# Mutations at the interface of a nanobody with a Flavobacteriia thioesterase superfamily protein

The surface that the nanobody covered on its target, a thioesterase superfamily protein from Flavobacteriia, consisted mainly of one face of a helix, the edge of a neighbouring strand and the loops nearby. The helix presented small, polar and acidic side chains, whereas the strand offered hydrophobic side chains and backbone groups available for hydrogen bonding.

Target sequence: MIDTKLPVFEKKRTVTASEIDDLNHVNNVVYVQWAADVASEHWQTVGTPEMLENYGWIMLKHCIEYKKAAVLGDEILLRTQVGRATNVRYQRFIEIYNASSMDLLAKTTSDWCAIDKTGKPVKISQEIRDLFETL

Starting nanobody sequence: QVQLVESGGGLVRPGGSLRLSCAASGSSISGYNMGWYRQAPGKQRELVARISIGGITDYADSVKGRFTISRDNAKNAVYLQMNSLKPEDTAVYYCNAYVSLPIMWDYWGQGTQVTVSS

The predicted pose of the binder on its target:
């Protein structure tokens, strides 16, 4: 779960027409895309140029709970933080809110595997762990 | 596997304008989120602007109202219109493309120098 004593990455965005299904609600698959994109943007923010050039991440597991619908024009607040790491895997938490009401719309837990340029799993260095978990 | 090449940098006086271009090859940018970052000597690379696959834009506070990011998927290009330039905008500007699923990966250009000076 997100621990407010550690850094939390946040992003706001607005729901667009392309994200809405025929029932005038955000498509459930869109929440998954939002979660993955905010994780990428967090990595871009904390990663060094060398890390960003040499490492990527592959999603191995994604669990999402849908709490409440979003509609066209809603402002969305995404909050994300990493959890536990193993040698090659990192857990990530994402919470998705309506930015106006602060209603929780969805929450996710995911596992990501670090990979090199060839797609091969690599050990997560202590430097990478320190960047996500900061003093 | 997208390759990115920035152009349009140069020397400009304070208050001037420049338009940066990022030409992509190897893949269509229609499947990528795109962005501009900048790095001044001795500083960390920082976000300037992003534009999503769906056209949603995001800007650093320091450039809001002065810079505009746009994308042209038919020309496979991304642009940064920079107006009211200030000396603190001096940096190397990098184009970025990224995907998140199932693989999170970032692609970067080599950068183009922007210098704002009297």
């Amino acid at each position: 779960m997100i621990d407010t004593k550690l850094p939390v990455f946040e992003k706001k965005r607005t729901v667009t027409a392309s994200e809405i299904d025929d029932l005038n609600h955000v498509n459930n698959v869109v929440y998954v895309q939002w979660a993955a994109d905010v994780a990428s943007e967090h990595w871009q923010t904390v990663g060094t140029p060398e890390m960003l050039e040499n490492y990527g991440w592959i999603m191995l597991k994604h669990c999402i709970e849908y709490k409440k619908a979003a509609v066209l024009g809603d402002e969305i607040l995404l909050r994300t933080q990493v959890g536990r790491a193993t040698n090659v895997r990192y857990q990530r938490f994402i919470e998705i809110y309506n930015a106006s009401s602060m209603d929780l719309l969805a929450k996710t837990t995911s596992d990501w595997c670090a990979i090199d340029k060839t797609g091969k799993p690599v050990k997560i260095s202590q430097e990478i762990r320190d960047l996500f978990e900061t003093l | 596997q997208v390759q990115l090449v920035e152009s349009g940098g140069g020397l400009v006086r304070p208050g001037g304008s420049l338009r940066l271009s990022c030409a992509a090859s190897g893949s269509s940018i229609s499947g990528y989120n795109m962005g501009w970052y900048r790095q001044a000597p001795g500083k960390q690379r920082e976000l300037v602007a992003r534009i999503s696959i769906g056209g949603i834009t995001d800007y650093a506070d320091s450039v809001k109202g002065r810079f505009t990011i746009s994308r042209d998927n038919a020309k496979n290009a991304v642009y940064l219109q920079m107006n009211s330039l200030k000396p603190e905008d001096t940096a190397v500007y990098y184009c970025n493309a990224y995907v998140s699923l199932p693989i999170m990966w970032d692609y970067w250009g080599q950068g183009t120098q922007v210098t704002v000076s009297s």

Residues are numbered sequentially along each chain, without an antibody numbering scheme. Every structure and every effect on binding was computed rather than measured, each outcome reflecting how a predicted interface was judged.

In the starting design, the binder's third complementarity-determining region (CDR3) lay along the target strand, with P102 and M104 forming backbone hydrogen bonds to target M59 and W57, respectively. Residues from CDR2, CDR3 and the framework met the helix around target E41 and Q44. Each design below carried one new mutation and was compared with its parent, the best design up to that point.

## R to N at position 50

In CDR2, binder R50 rested against target E41 and hydrogen-bonded to target Q44. Against the target, the asparagine form was predicted to perform better than the parent, and it was carried forward.

N50 only grazed target E41, but framework contacts appeared: binder Q44 met target T45, and binder R45 hydrogen-bonded to the backbone of target Q44 and G47. Removing the long arginine may have let the framework settle closer to the end of the helix.

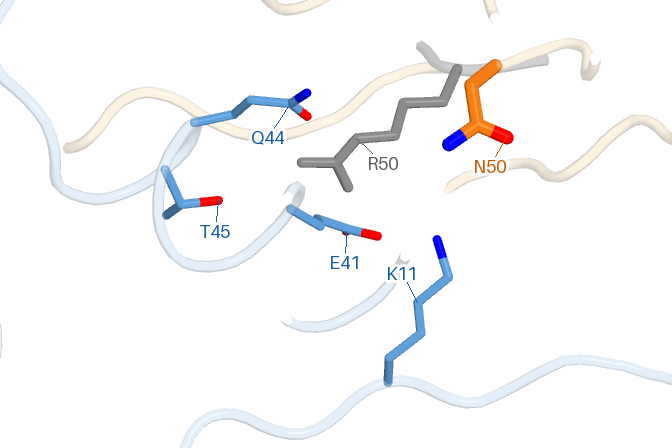
R to N at position 50, with the old side chain in gray, the new one in orange, and target K11, E41, Q44 and T45 in blue. Throughout, dashed lines are the polar contacts of just the one model drawn; the description keeps to bonds found in a majority of the models.

## Y to I at position 98

Binder Y98, in CDR3, lay against target S40 and Q44 on the helix. The predicted change in binding with isoleucine was a large decrease.

I98 kept both contacts. Elsewhere some contacts formed, while binder Y37 stopped packing against target Q44 and binder S100 lost its hydrogen bond to target S40. A branched side chain may have fitted the space less well than a flat ring.

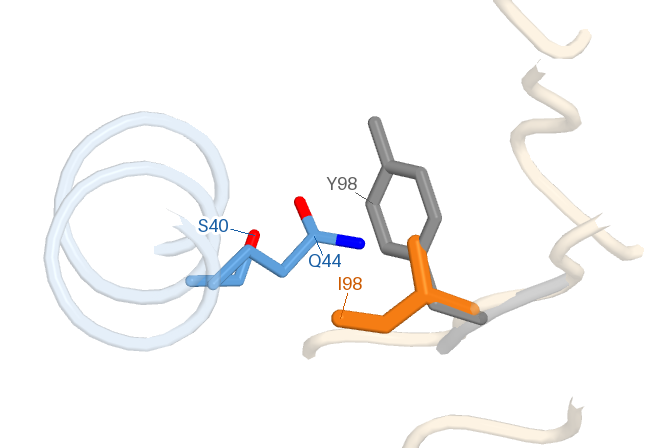
Y to I at position 98, beside target S40 and Q44.

## N to D at position 96

At the base of CDR3, binder N96 made only marginal contact with target Q44. Computed affinity after the mutation to aspartate turned out lower.

D96 gained a hydrogen bond to target Q44, but binder Y98 lost its packing there, and contacts shifted further along CDR3. The new bond may not have repaid these changes, or the cost of bringing a negative charge toward an acidic helix.

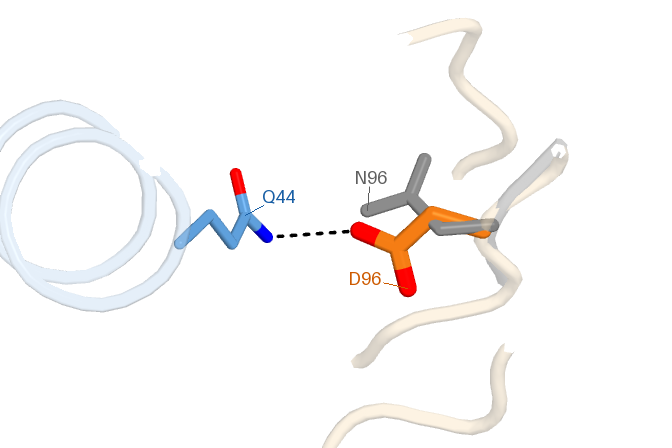
N to D at position 96, beside target Q44.

## W to N at position 105

Binder W105, in CDR3, covered a broad patch formed by target N54, Y55, G56, I115, D116 and K117. As a result of the mutation to asparagine, much of the predicted affinity was lost.

The variant could not be placed reliably on the target, so its contacts were unknown. A small polar amide probably could not replace the wide indole ring, which had spanned two separate stretches of the target chain.

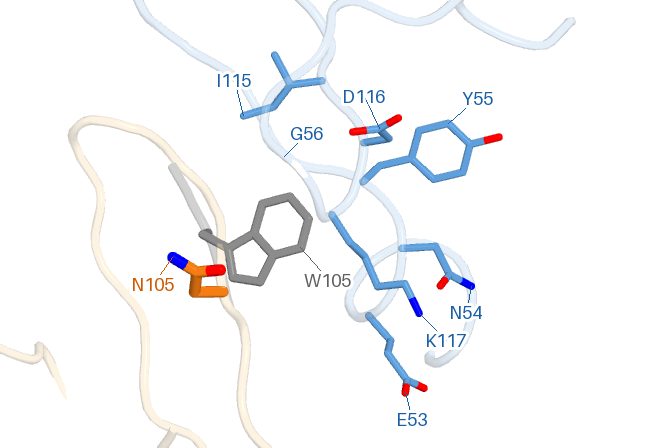
W to N at position 105, with target E53 to G56 and I115 to K117.

## L to I at position 101

Binder L101, in CDR3, touched target V32, Q33 and A36 on the helix and M59 on the strand. With isoleucine, binding was expected to fall.

I101 retained target A36 and M59 but no longer reached V32 or Q33. Since the two residues are isomers, shape was the likely cause: leucine branches further from the backbone and may have filled this site more completely.

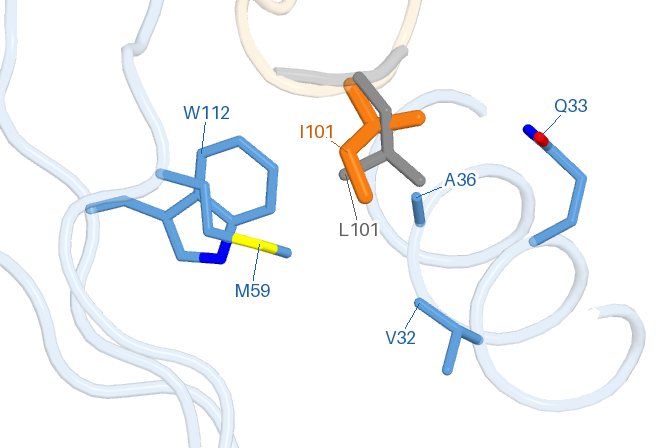
L to I at position 101, among target V32, Q33, A36, M59 and W112.

## I to P at position 103

Binder I103 leaned on target I58 and sat between the CDR3 residues that paired with the target backbone. The proline form was predicted to perform far worse than the parent.

No dependable binding geometry emerged. Proline lacks an amide hydrogen and restricts backbone rotation, so it may have distorted the extended segment needed for strand pairing.

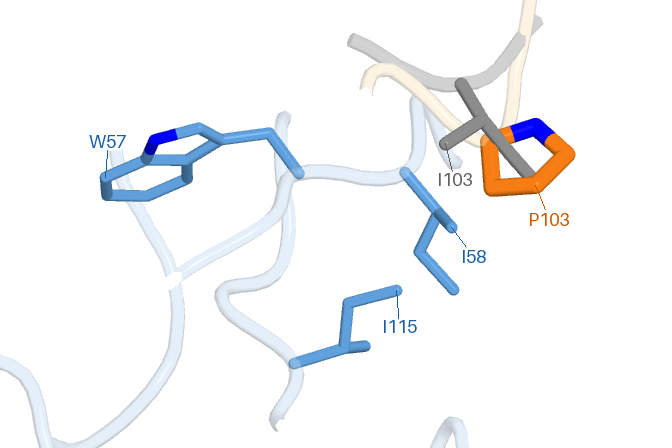
I to P at position 103, near target W57, I58 and I115.

## W to P at position 105

Proline next replaced binder W105, which bridged target N54 to G56 and I115 to K117. The computed effect on binding was a large decrease.

As with asparagine, the placement of the binder was uncertain. Loss of the aromatic surface, common to both mutations, was the simplest explanation, although proline may also have strained the loop.

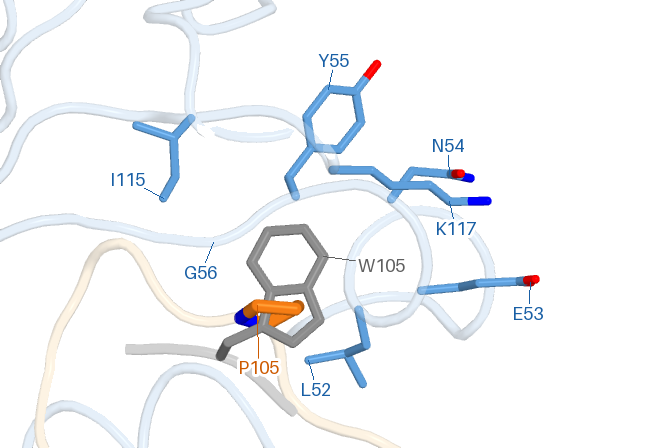
W to P at position 105, laid onto the parent's pose, with target L52 to G56, I115 and K117.

## D to N at position 58

Binder D58, in CDR2, formed a salt bridge with target K11 while lying near the like charge of target E41. Modelled affinity with the neutral asparagine came out lower.

N58 merely brushed target K11 and K12. Binder N50 gained a hydrogen bond to target E41, and binder Q44 lost contact with target T45. The salt bridge was probably worth more than any relief from charge repulsion.

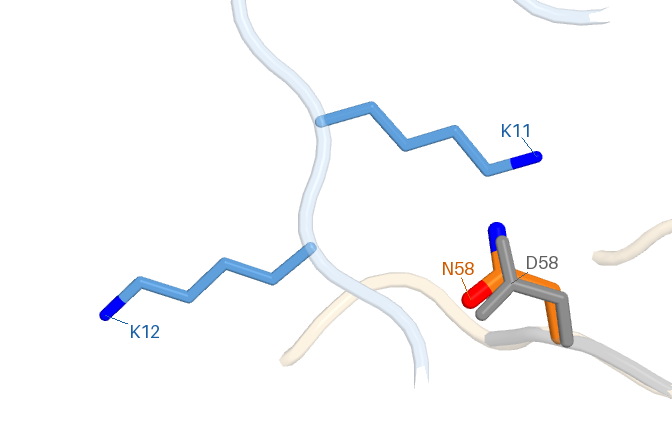
D to N at position 58, beside target K11 and K12.

## Y to S at position 98

Serine removed the ring that binder Y98 had laid against target S40 and Q44. As a result, predicted affinity dropped sharply.

S98 scarcely reached target Q44, and the framework contacts of binder Q44 and R45 disappeared. With both serine and isoleucine faring poorly, the ring seemed to help hold the binder in position against the helix.

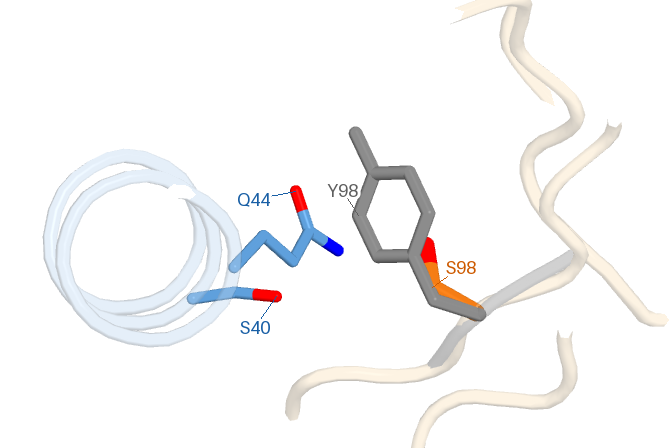
Y to S at position 98, beside target S40 and Q44.

## N to Y at position 50

Binder N50, in slight contact with target E41, was enlarged to tyrosine. For this mutation, binding was expected to fall steeply.

Y50 made only glancing contact with target K11 and D37. Among other shifts, binder I56 met target T16 and binder S100 lost its hydrogen bond to target S40. Asparagine had now outperformed both arginine and tyrosine, suggesting that bulk was poorly accommodated here.

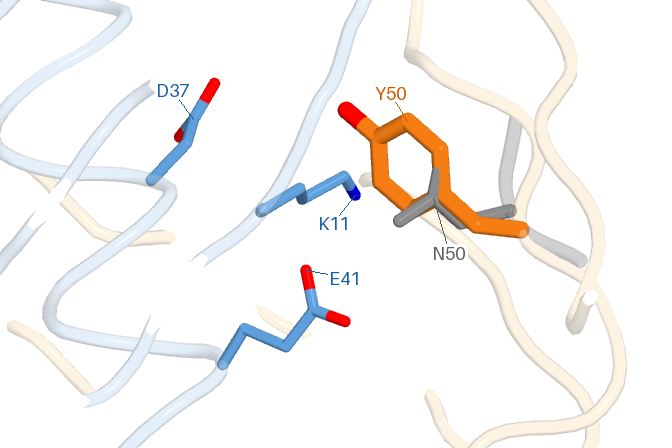
N to Y at position 50, near target K11, D37 and E41.

## S to T at position 100

Binder S100, in CDR3, sat against target A36 and hydrogen-bonded to target D37 and S40. The threonine form was predicted to bind better than the parent, and it became the new parent, carrying both N50 and T100.

T100 kept the contact with target A36 and hydrogen-bonded to target Q33 instead, while binder Y98 eased away from target S40 and Q44. The bond to Q33 was unlikely to explain the gain alone, since serine had also formed it in several poorer designs. Threonine's extra methyl group may have steadied the loop while preserving a hydroxyl for the polar helix.

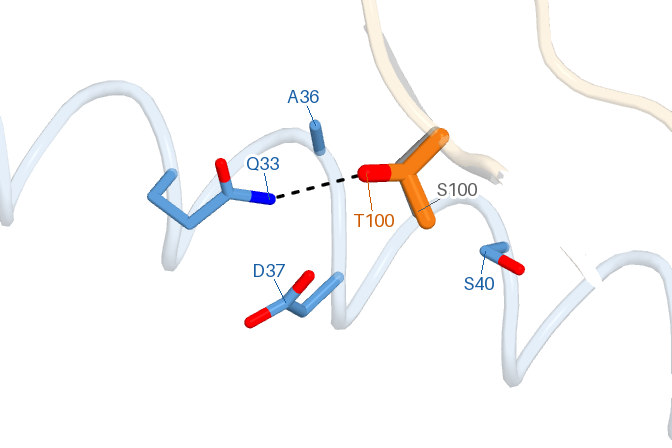
S to T at position 100, with target Q33, A36, D37 and S40.

## P to F at position 102

Binder P102, in CDR3, formed a backbone hydrogen bond with target M59. The predicted change in binding with phenylalanine was a decrease.

F102 preserved that bond, and binder T100 gained contact with target S40, but binder L101 lost its packing against target M59. Proline's rigidity may have helped to orient the neighbouring leucine.

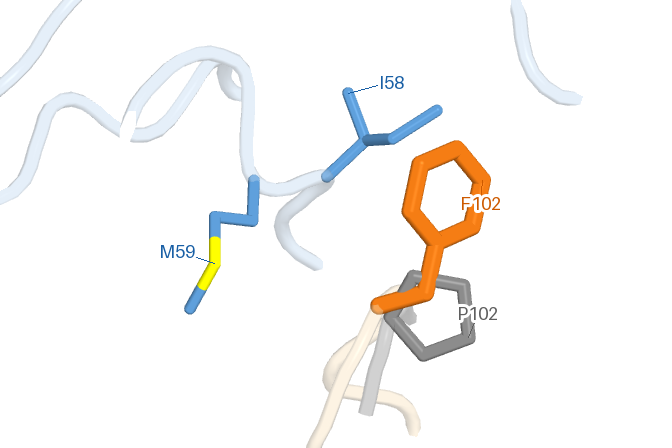
P to F at position 102, beside target I58 and M59.

## Y to F at position 98

In this parent, binder Y98 only skimmed target S40 and Q44. Computed affinity after the mutation to phenylalanine turned out about the same, and tyrosine was retained.

F98 made the same light contacts. The hydroxyl therefore appeared dispensable, which pointed to the aromatic ring as the useful part of the residue.

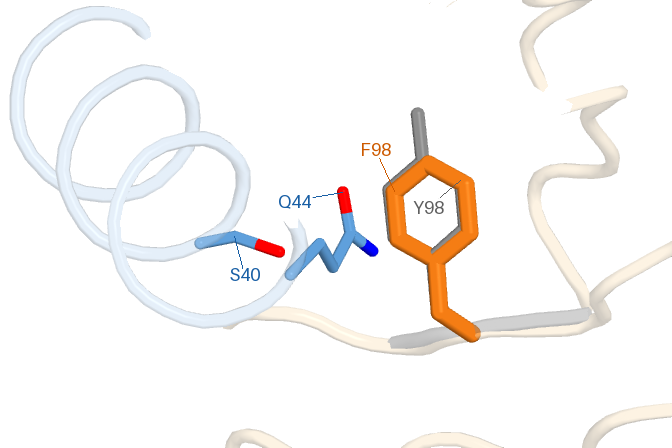
Y to F at position 98, beside target S40 and Q44.

## Y to S at position 98 alongside T100

Serine again replaced binder Y98, now in a parent where the ring had little contact with target S40 and Q44. In consequence, a large part of the predicted affinity was lost.

S98 grazed target Q44, and binder T100 gained a hydrogen bond to target D37. These contacts did not explain the loss. Across all the variants at this position, one consistent inference was that the ring supported the shape or seating of CDR3, even when it made little direct contact.

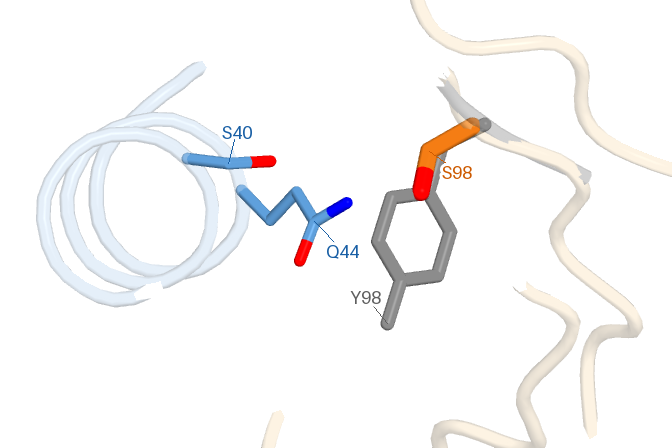
Y to S at position 98 in the T100 parent, with target S40 and Q44.

## W to S at position 105

Binder W105, still spread across target N54 to G56 and I115 to K117, was reduced to serine. Binding was expected to fall markedly.

Once more, the variant had no trustworthy position on the target. Three different small residues had given the same result, consistent with tryptophan acting as an anchor.

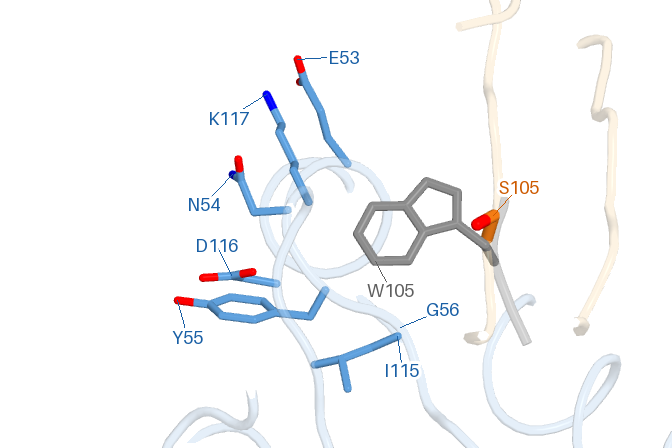
W to S at position 105, laid onto the parent's pose, with target E53 to G56 and I115 to K117.

## I to V at position 103

Valine shortened binder I103, which lay against target I58, by one carbon. This form was predicted to perform on a par with the parent, and isoleucine was kept.

V103 maintained the contact with target I58. Unlike proline, valine shares isoleucine's preference for extended strands, which probably preserved the backbone pairing on either side.

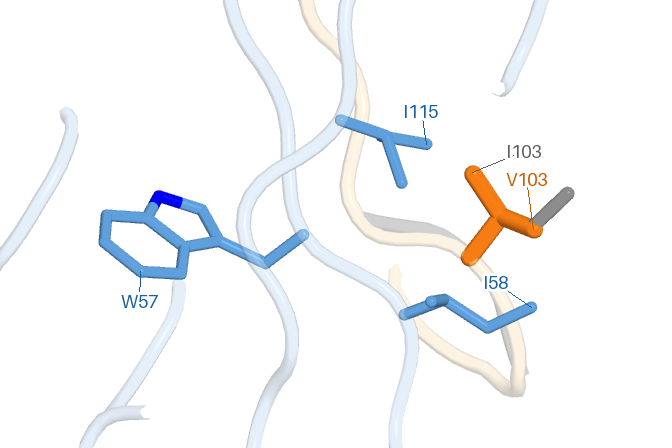
I to V at position 103, near target W57, I58 and I115.

## I to S at position 56

Binder I56, in CDR2, made faint contact with target T16 and S18. The mutation to serine produced essentially no change in predicted binding and was not carried forward.

S56 had no persistent contact with the target, suggesting that this peripheral position contributed little.

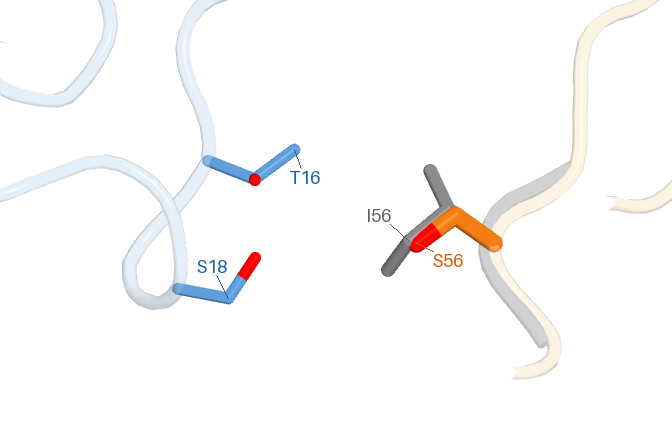
I to S at position 56, near target T16 and S18.

## The resulting design and the target's preferences

The best design overall combined R to N at position 50 with S to T at position 100. It was predicted to bind far better than the starting nanobody, and its interface was modelled with confidence.

Final nanobody sequence: QVQLVESGGGLVRPGGSLRLSCAASGSSISGYNMGWYRQAPGKQRELVANISIGGITDYADSVKGRFTISRDNAKNAVYLQMNSLKPEDTAVYYCNAYVTLPIMWDYWGQGTQVTVSS

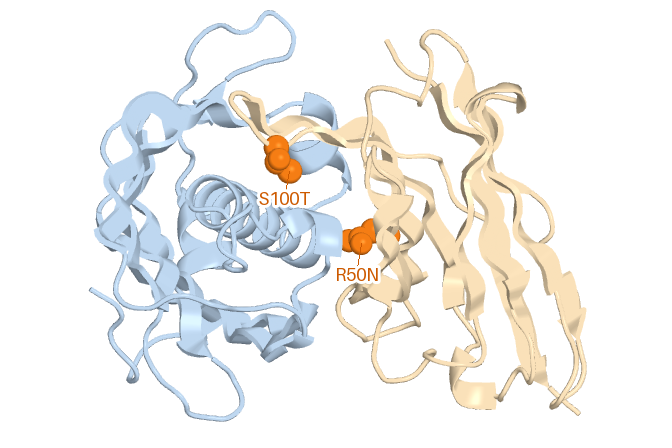
The final complex, with the target in pale blue, the binder in pale orange and the mutated side chains N50 and T100 as orange spheres.

The predictions favored an interface carried by an extended CDR3, with binder P102 and M104 paired to the backbone of target M59 and W57. The side chain of M104, which was never varied, nestled among target A39, S40, W43, W57 and W112. Around it, the preferred binder residues were threonine at 100 against the helix, leucine at 101 between helix and strand, proline at 102, isoleucine or valine at 103, and the broad ring of tryptophan at 105. Position 98 called for an aromatic ring, either tyrosine or phenylalanine.

Outside CDR3, the predictions favored a compact asparagine at binder position 50 and an aspartate at 58 facing target K11, while position 56 tolerated serine. Target Q44 remained a focus of contacts from binder Y37, D106 and W108, none of which was mutated. The binder changes predicted to cost most were small residues at 105, loss of the ring at 98, proline at 103 and tyrosine at 50. Aspartate at 96, isoleucine at 101, phenylalanine at 102 and loss of the charge at 58 were also disfavored, though less severely.